Engineer: The target is a dTTP/UTP pyrophosphatase from Bacillota: MIILASKSPRRRQLLSMMGLDFIVQTADIDETMDKSQTPAHEVAAVSARKAEKIAWEHPDDVIVSADTIVVIDGKILGKPKDEEDAARMLRLLSGRTHTVYTGLTVHADGESKTQVVGTDVTFRELTDAEIAAYIETKEPMDKAGSYGIQGYGSMFVSHLDGDYFCVMGLPVCTLAGMLRSAGVEILGQI

The starting design is an 87-residue minibinder: MKEIKTDQLFKNDDEIYQYVDKLIEENNLEKNGLEINIILPKGIKEIEQEVIDLDTGEEKIVVVIYQKVGDKWKVKRAVIMLFSDYQ

Computed backbone of the complex, before any changes:
Amino acid sequence: MIILASKSPRRRQLLSMMGLDFIVQTADIDETMDKSQTPAHEVAAVSARKAEKIAWEHPDDVIVSADTIVVIDGKILGKPKDEEDAARMLRLLSGRTHTVYTGLTVHADGESKTQVVGTDVTFRELTDAEIAAYIETKEPMDKAGSYGIQGYGSMFVSHLDGDYFCVMGLPVCTLAGMLRSAGVEILGQI
Amino acid sequence: MKEIKTDQLFKNDDEIYQYVDKLIEENNLEKNGLEINIILPKGIKEIEQEVIDLDTGEEKIVVVIYQKVGDKWKVKRAVIMLFSDYQ
């Protein structure tokens, strides 16, 4: 059985698109990031902790987990604390290029393997009115960097270099390779 | 910051991992955490390995950026630098 260790609707949608049967099972883990470590290290570590927590109780299942961060000026932008924080993040990203990292873990046969995928995302200039209107939709409030590339936030992205699905939160091209390596059939192939 | 140059072509990721281990050994460094592998656009990959300098006690990072060239890999950049200077 495949278990998605994430509550994210976007990750559930993306895993379904791969034609896989799975269940969702999550556990509370400490997602606090250590700023004394690199962003890539921290997103990998959080992704791995999510998978390991579920794997403990499901040793015969394949566990898929992920974690996503937005990085600009060497700083990790997590989910906003409130609407003022969301506005601050959106102003910081406005008219600039930032990097989205998604850490992706597959745990199978007692072993976790984690990959990090990075994608450069460029925002056009945003007005304060647009930022306020976007926050009013609530779309930014559960997303790293206070935006989602799927939905209203798509209208902010002027250029993308890398993997669109990395920005959505599940790099399915990388994941397909990891799942095949774990013996999972993808599009009739192992 | 110490930049290391090589014209060597590598067959696969595992050979790059071995190259990173060699850099760590040759520079009297000790691994301090996980080896982080990053997939980037345009066939680029990056390895980050936090280390401790055994001579100075300083926290450093080894960063190796490599790119696919035909059916092999070429190191585009290899650096050892103070972790506080990274990013």

Where do they meet?

Analyst: The binder's third strand pairs with the target strand running from Thr114 to Asp120, flanked by target Asp161, a helix bearing Ala40, His41, Ala44 and Ala45, and the Ser36–Thr38 loop. All structures and binding outcomes here are computed predictions, not measurements.

Engineer: The first trial is Glu48→Trp. Binder Glu48 hydrogen-bonds to target Thr38. What happens?

Analyst: It is predicted to diminish binding. Tryptophan only grazes Thr38, so its bulk probably offers little in return for the lost bond.

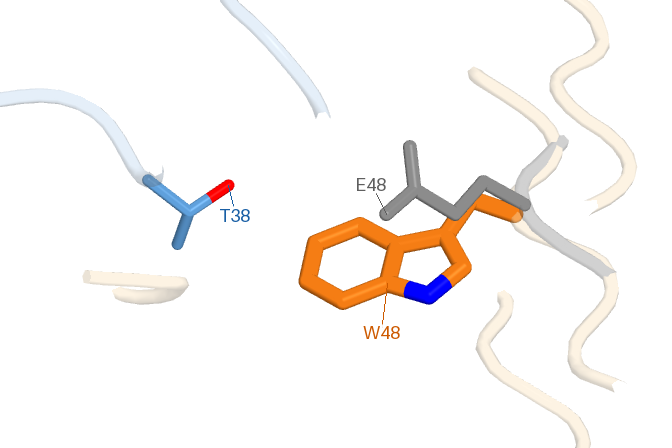
Glu48→Trp beside target Thr38, with the old side chain gray, the new one orange and target residues blue. Each close-up shows one of several predicted models, with close polar atoms joined by dashes; only those that persist from model to model count as bonds in the text.

Engineer: What about Ile39→His/Phe83→Arg/Gln87→Trp? Ile39 makes backbone hydrogen bonds with target Val116 and Gly118 and packs against Val117 and Thr174. Phe83 rests on target Thr38, while Gln87 hardly reaches the target.

Analyst: A large predicted loss, with no reliable pose. Two hydrophobic contact residues turn polar, which may matter, but the three effects cannot be separated.

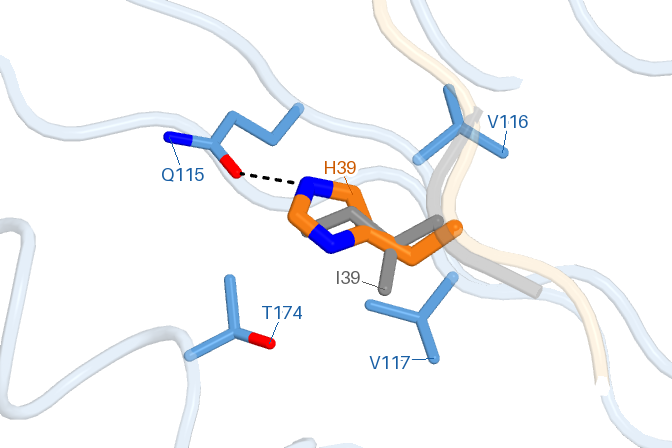
Ile39→His with target Gln115, Val116, Val117 and Thr174.

Engineer: And Ile36→Val/Leu40→Thr/Glu50→Arg? Ile36 lies against target Ala40 and His41, Leu40 against Gly118, and Glu50 brushes Gln37 and His41.

Analyst: Predicted binding is about unchanged, so the starting design stays. Valine keeps both contacts, threonine almost loses target Gly118, and arginine hydrogen-bonds to target Ser36 and Gln37. Gains and losses may cancel.

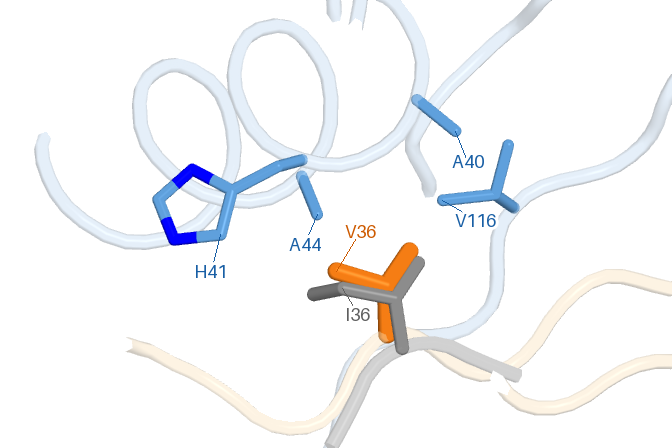
Ile36→Val with target Ala40, His41, Ala44 and Val116.

Engineer: How does Ile39→Asn fare alone, at the residue packing on target Val117 and Thr174?

Analyst: It ranks far lower. Asparagine keeps the backbone pairing and adds a hydrogen bond to target Gln115, but that packing disappears. A polar amide seems a poor substitute for hydrophobic bulk here.

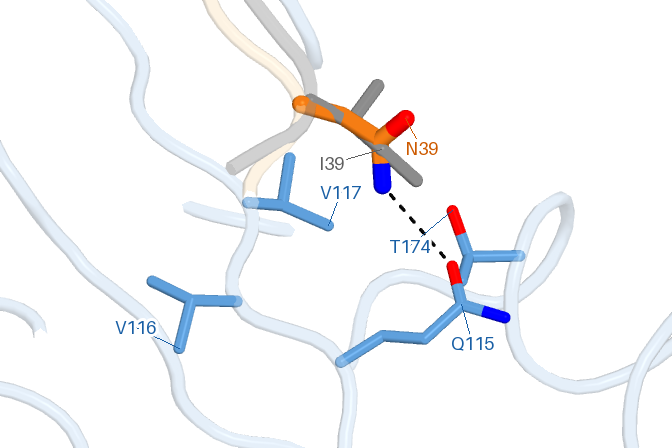
Ile39→Asn with target Gln115, Val116, Val117 and Thr174.

Engineer: Then Leu40→Asp, where the leucine covers target Gly118?

Analyst: A far poorer predicted binder, without a dependable pose. Threonine was tolerated here alongside other replacements, so the trouble may be a charge placed against a glycine, which has no side chain to compensate it.

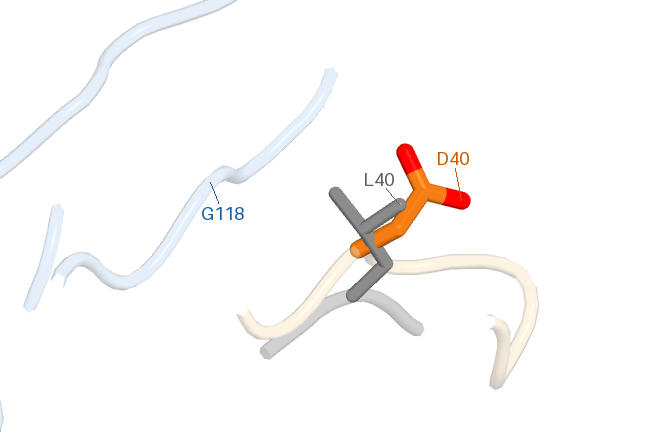
Leu40→Asp with target Gly118.

Engineer: Take Ile38→Tyr/Ile39→Met/Phe83→Ala. Ile38 packs on target Ala40 and Val116, Ile39 on Val117 and Thr174, and Phe83 on Thr38.

Analyst: That is a predicted loss. Tyrosine keeps its neighbours, but methionine retains only the backbone bonds and alanine makes no lasting contact. Thinner packing is a plausible cause, though no single replacement can be blamed.

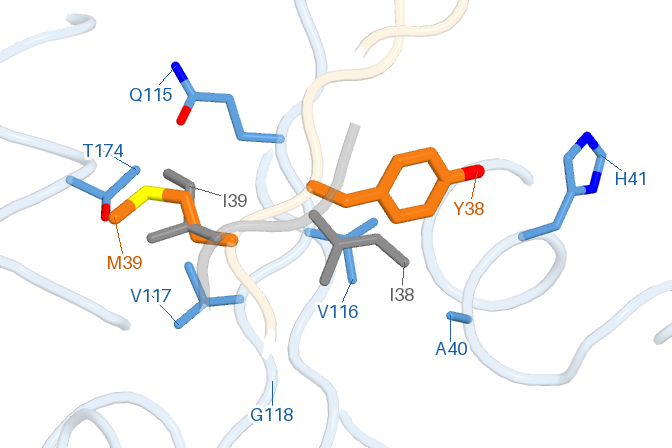
Ile39→Met and Ile38→Tyr with target Ala40, His41, Gln115 to Gly118 and Thr174.

Engineer: What of Ile39→Leu/Tyr66→Phe/Tyr86→Asn? Ile39 sits on target Val117 and Thr174, Tyr66 has no stable target contact, and Tyr86 leans on Thr38.

Analyst: The set is predicted to boost binding and becomes the current lead. Leucine keeps the backbone bonds without the old packing, Phe66 stays off the target, and Asn86 skims the target's Ser36–Thr38 loop. The pose shifts: binder Leu34 gains target Ala45, Ile36 trades Ala40 for Ala44 and Val116, and Glu48 loses its bond to Thr38. The new seating may help, but credit belongs to the set.

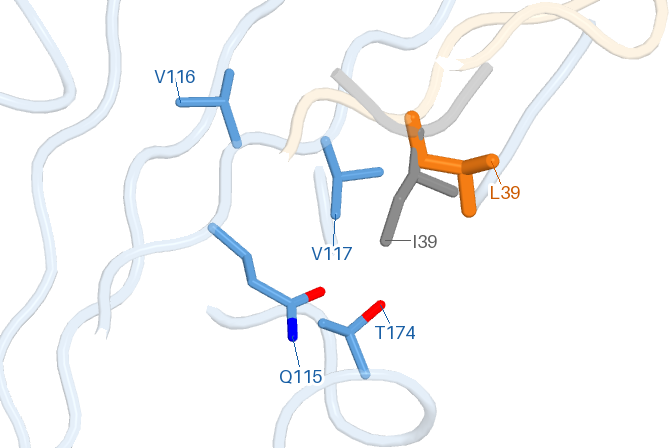
Ile39→Leu with target Gln115, Val116, Val117 and Thr174.

Engineer: On that lead, Pro41 nestles against target Gly118, Thr119, Asp120 and Asp161. What does Pro41→Lys do?

Analyst: It is predicted to diminish binding sharply. Despite the nearby aspartates, lysine holds no steady contact. Proline's compact, rigid ring probably fits this spot in a way a long, flexible chain cannot.

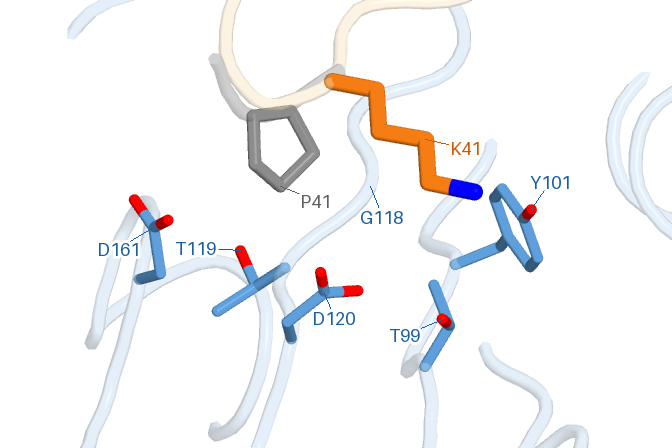
Pro41→Lys with target Thr99, Tyr101, Gly118 to Asp120 and Asp161.

Engineer: And Pro41→Phe/Lys42→Gly/Glu50→Asp? Besides that proline patch, this involves Lys42's salt bridge to target Asp161 and Glu50's hydrogen bond to target His41.

Analyst: It ranks far lower, and no trustworthy pose emerges. Losing proline could be enough, judging by the lysine result, but its share is not isolated.

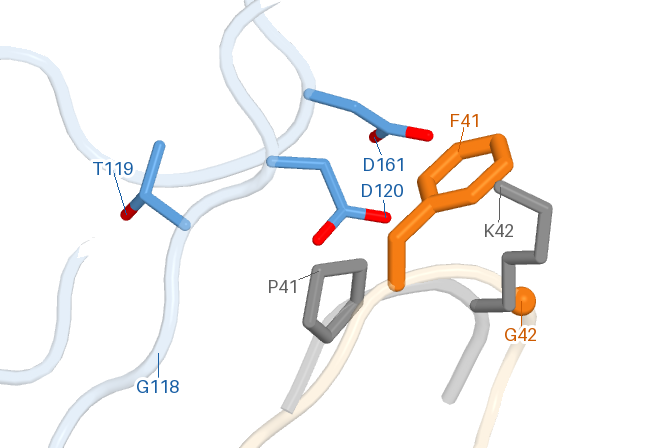
Pro41→Phe and Lys42→Gly with target Gly118, Thr119, Asp120 and Asp161.

Engineer: Glu35 only grazes target Thr114. What about Glu35→Asp?

Analyst: Essentially no predicted change, and the current lead stays. Aspartate keeps the charge and the same glancing contact, so side-chain length seems to matter little.

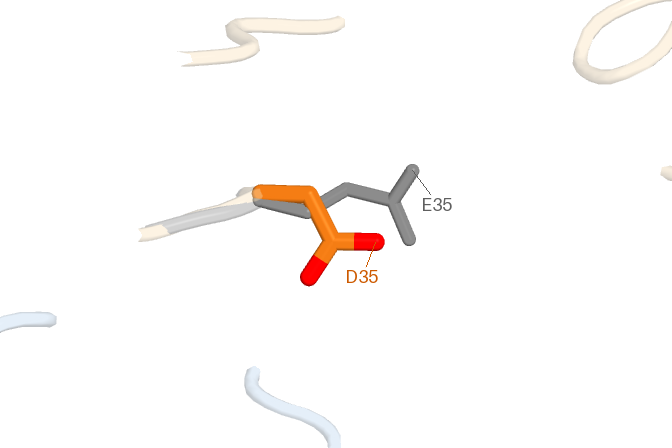
Glu35→Asp, with no target residue close enough to be drawn.

Engineer: Next is Leu34→Phe/Ile38→Glu/Glu50→Asp. Leu34 touches target Ala45, Ile38 touches Val116, and Glu50 bonds to His41.

Analyst: The predicted loss is large, with no credible pose. A charge against target Val116, a bulkier ring by Ala45 or a shorter reach to His41 could each contribute.

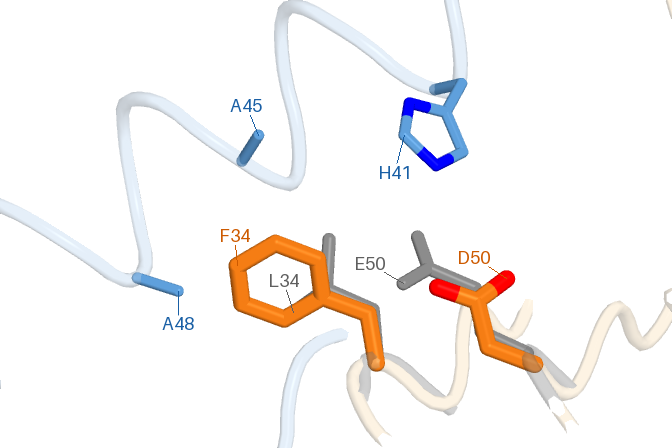
Leu34→Phe and Glu50→Asp with target His41, Ala45 and Ala48.

Engineer: How about Asn37→Leu? The asparagine pairs through its backbone with target Thr114 and Val116 and packs on Gln115.

Analyst: This is a better predicted binder, and the current lead now includes it. Leucine keeps the same contacts, while binder Pro41 loses target Thr119 and Asp120, so contacts alone do not explain the gain. Leucine may suit a strand better, or bury more readily against Gln115's methylene groups.

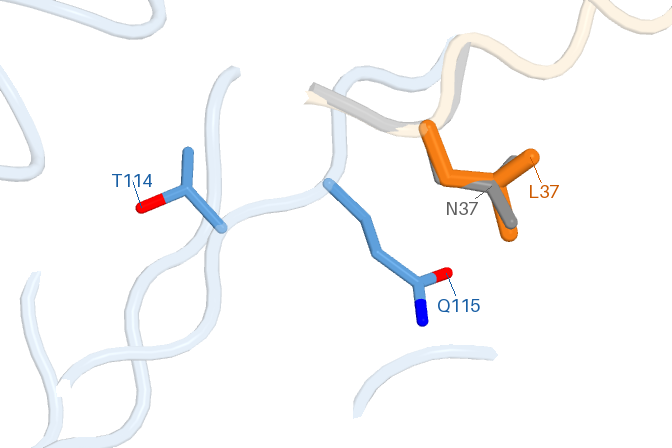
Asn37→Leu with target Thr114 and Gln115.

Engineer: Leu39 pairs with the backbone of target Val116 and Gly118. What follows from Leu39→Asp?

Analyst: It ranks lower. The backbone bonds survive, and binder Leu40 picks up target Tyr101. As with asparagine, a short polar side chain seems ill suited to this partly hydrophobic surface.

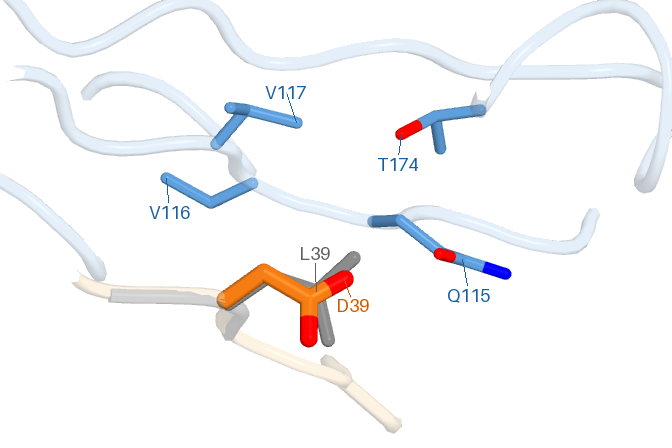
Leu39→Asp with target Gln115, Val116, Val117 and Thr174.

Engineer: And Leu37→Ser/Leu39→Asp/Glu50→Phe? Both leucines pair with the target strand, Leu37 also packs on Gln115, and Glu50 bonds to target His41.

Analyst: A large predicted loss. Serine and aspartate both hydrogen-bond to target Gln115, but the backbone bond to Thr114 goes. Phenylalanine settles on target Gln37, Thr38 and His41. The new polar bonds apparently do not make up for the leucines, although phenylalanine may share the blame.

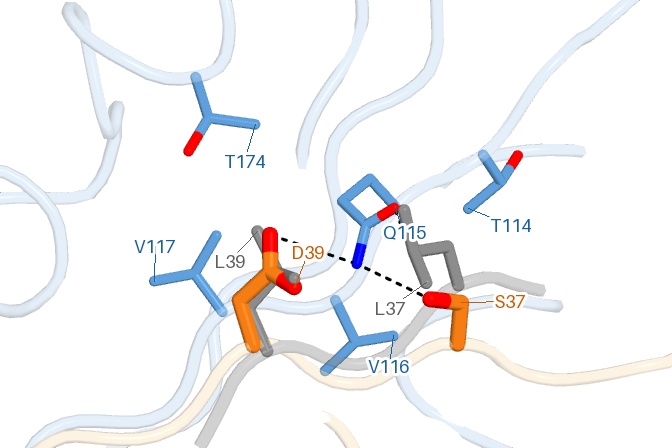
Leu39→Asp and Leu37→Ser with target Thr114 to Val117 and Thr174.

Engineer: What about Ile16→Met, in the binder's first helix, where isoleucine has no steady target contact?

Analyst: It brings a predicted gain and is carried into the current lead. Methionine also stays off the target, though binder Leu39 now packs on target Gln115. Any effect is presumably indirect, perhaps through the binder's own packing.

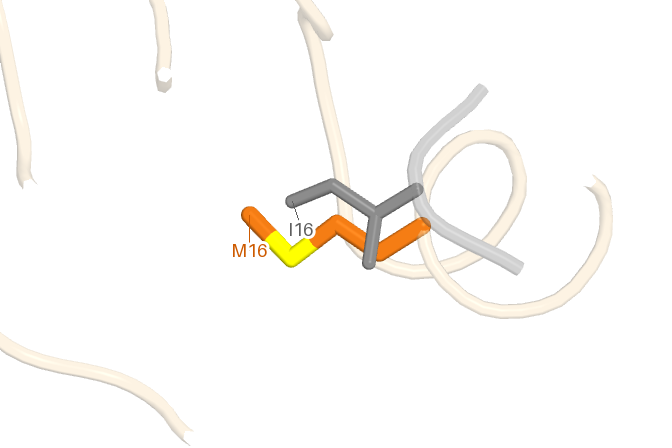
Ile16→Met, with no target residue close enough to be drawn.

Engineer: Now Lys42→Gly alone, at the salt bridge with target Asp161?

Analyst: It ranks about level, so the current lead keeps lysine. Glycine loses the bridge, suggesting that this ion pair adds little, perhaps because water competes for both charges.

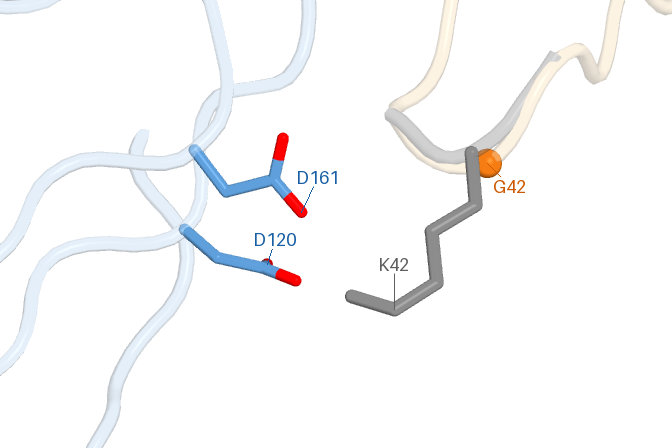
Lys42→Gly with target Asp120 and Asp161.

Engineer: And Leu37→Met/Pro41→Asn/Lys42→Asn? Leu37 pairs with the target strand and packs on Gln115, Pro41 lies on target Gly118 and Asp161, and Lys42 bridges to Asp161.

Analyst: That is a far poorer predicted binder. Methionine keeps leucine's contacts, Asn41 hydrogen-bonds to target Asp120 and Asp161, and Asn42 makes no lasting contact. Since the salt bridge appears dispensable, losing proline is the likeliest cause, though it is not isolated here.

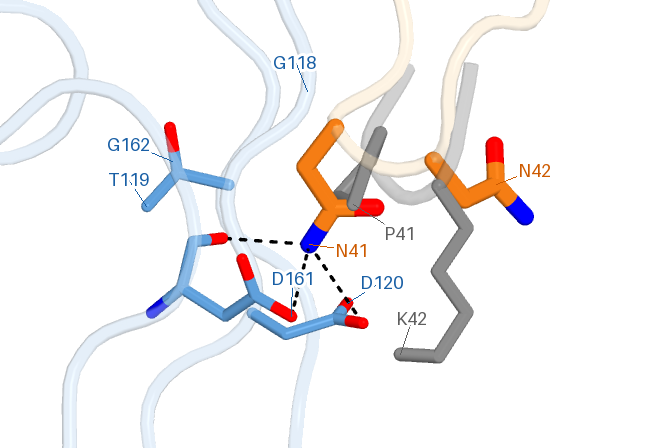
Pro41→Asn and Lys42→Asn with target Gly118 to Asp120, Asp161 and Gly162.

Engineer: Which design is best overall?

Analyst: The one carrying Ile16→Met/Asn37→Leu/Ile39→Leu/Tyr66→Phe/Tyr86→Asn. It ranks far higher than the start, with a confidently predicted interface: MKEIKTDQLFKNDDEMYQYVDKLIEENNLEKNGLEILILLPKGIKEIEQEVIDLDTGEEKIVVVIFQKVGDKWKVKRAVIMLFSDNQ

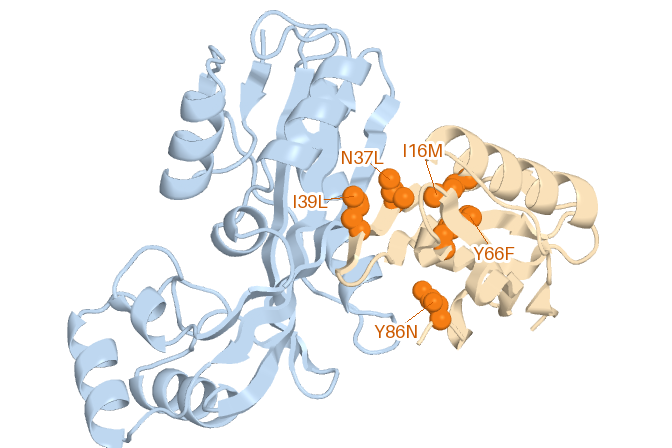
The whole final complex, with the target pale blue, the binder pale orange and side chains that differ from the start as orange spheres.

Engineer: So what does this target want from a binder?

Analyst: The predictions favor a strand whose positions 37 and 39 pair with the backbone of target Thr114, Val116 and Gly118, with leucines at both lying against Gln115. Hydrophobic binder residues at 34, 36 and 38 cover target His41, Ala44, Ala45 and Val116, and proline at 41 sits on target Gly118 and Asp161. At the edge, binder Glu50, Phe83 and Asn86 engage target His41 and Gln37, though none is tested alone, and the salt bridge from Lys42 looks optional.

The predictions disfavor asparagine or aspartate at binder position 39, aspartate at 40, tryptophan at 48 and every tested replacement of Pro41. Extra side-chain hydrogen bonds along the strand do not appear to repay the loss of a well-fitting nonpolar residue.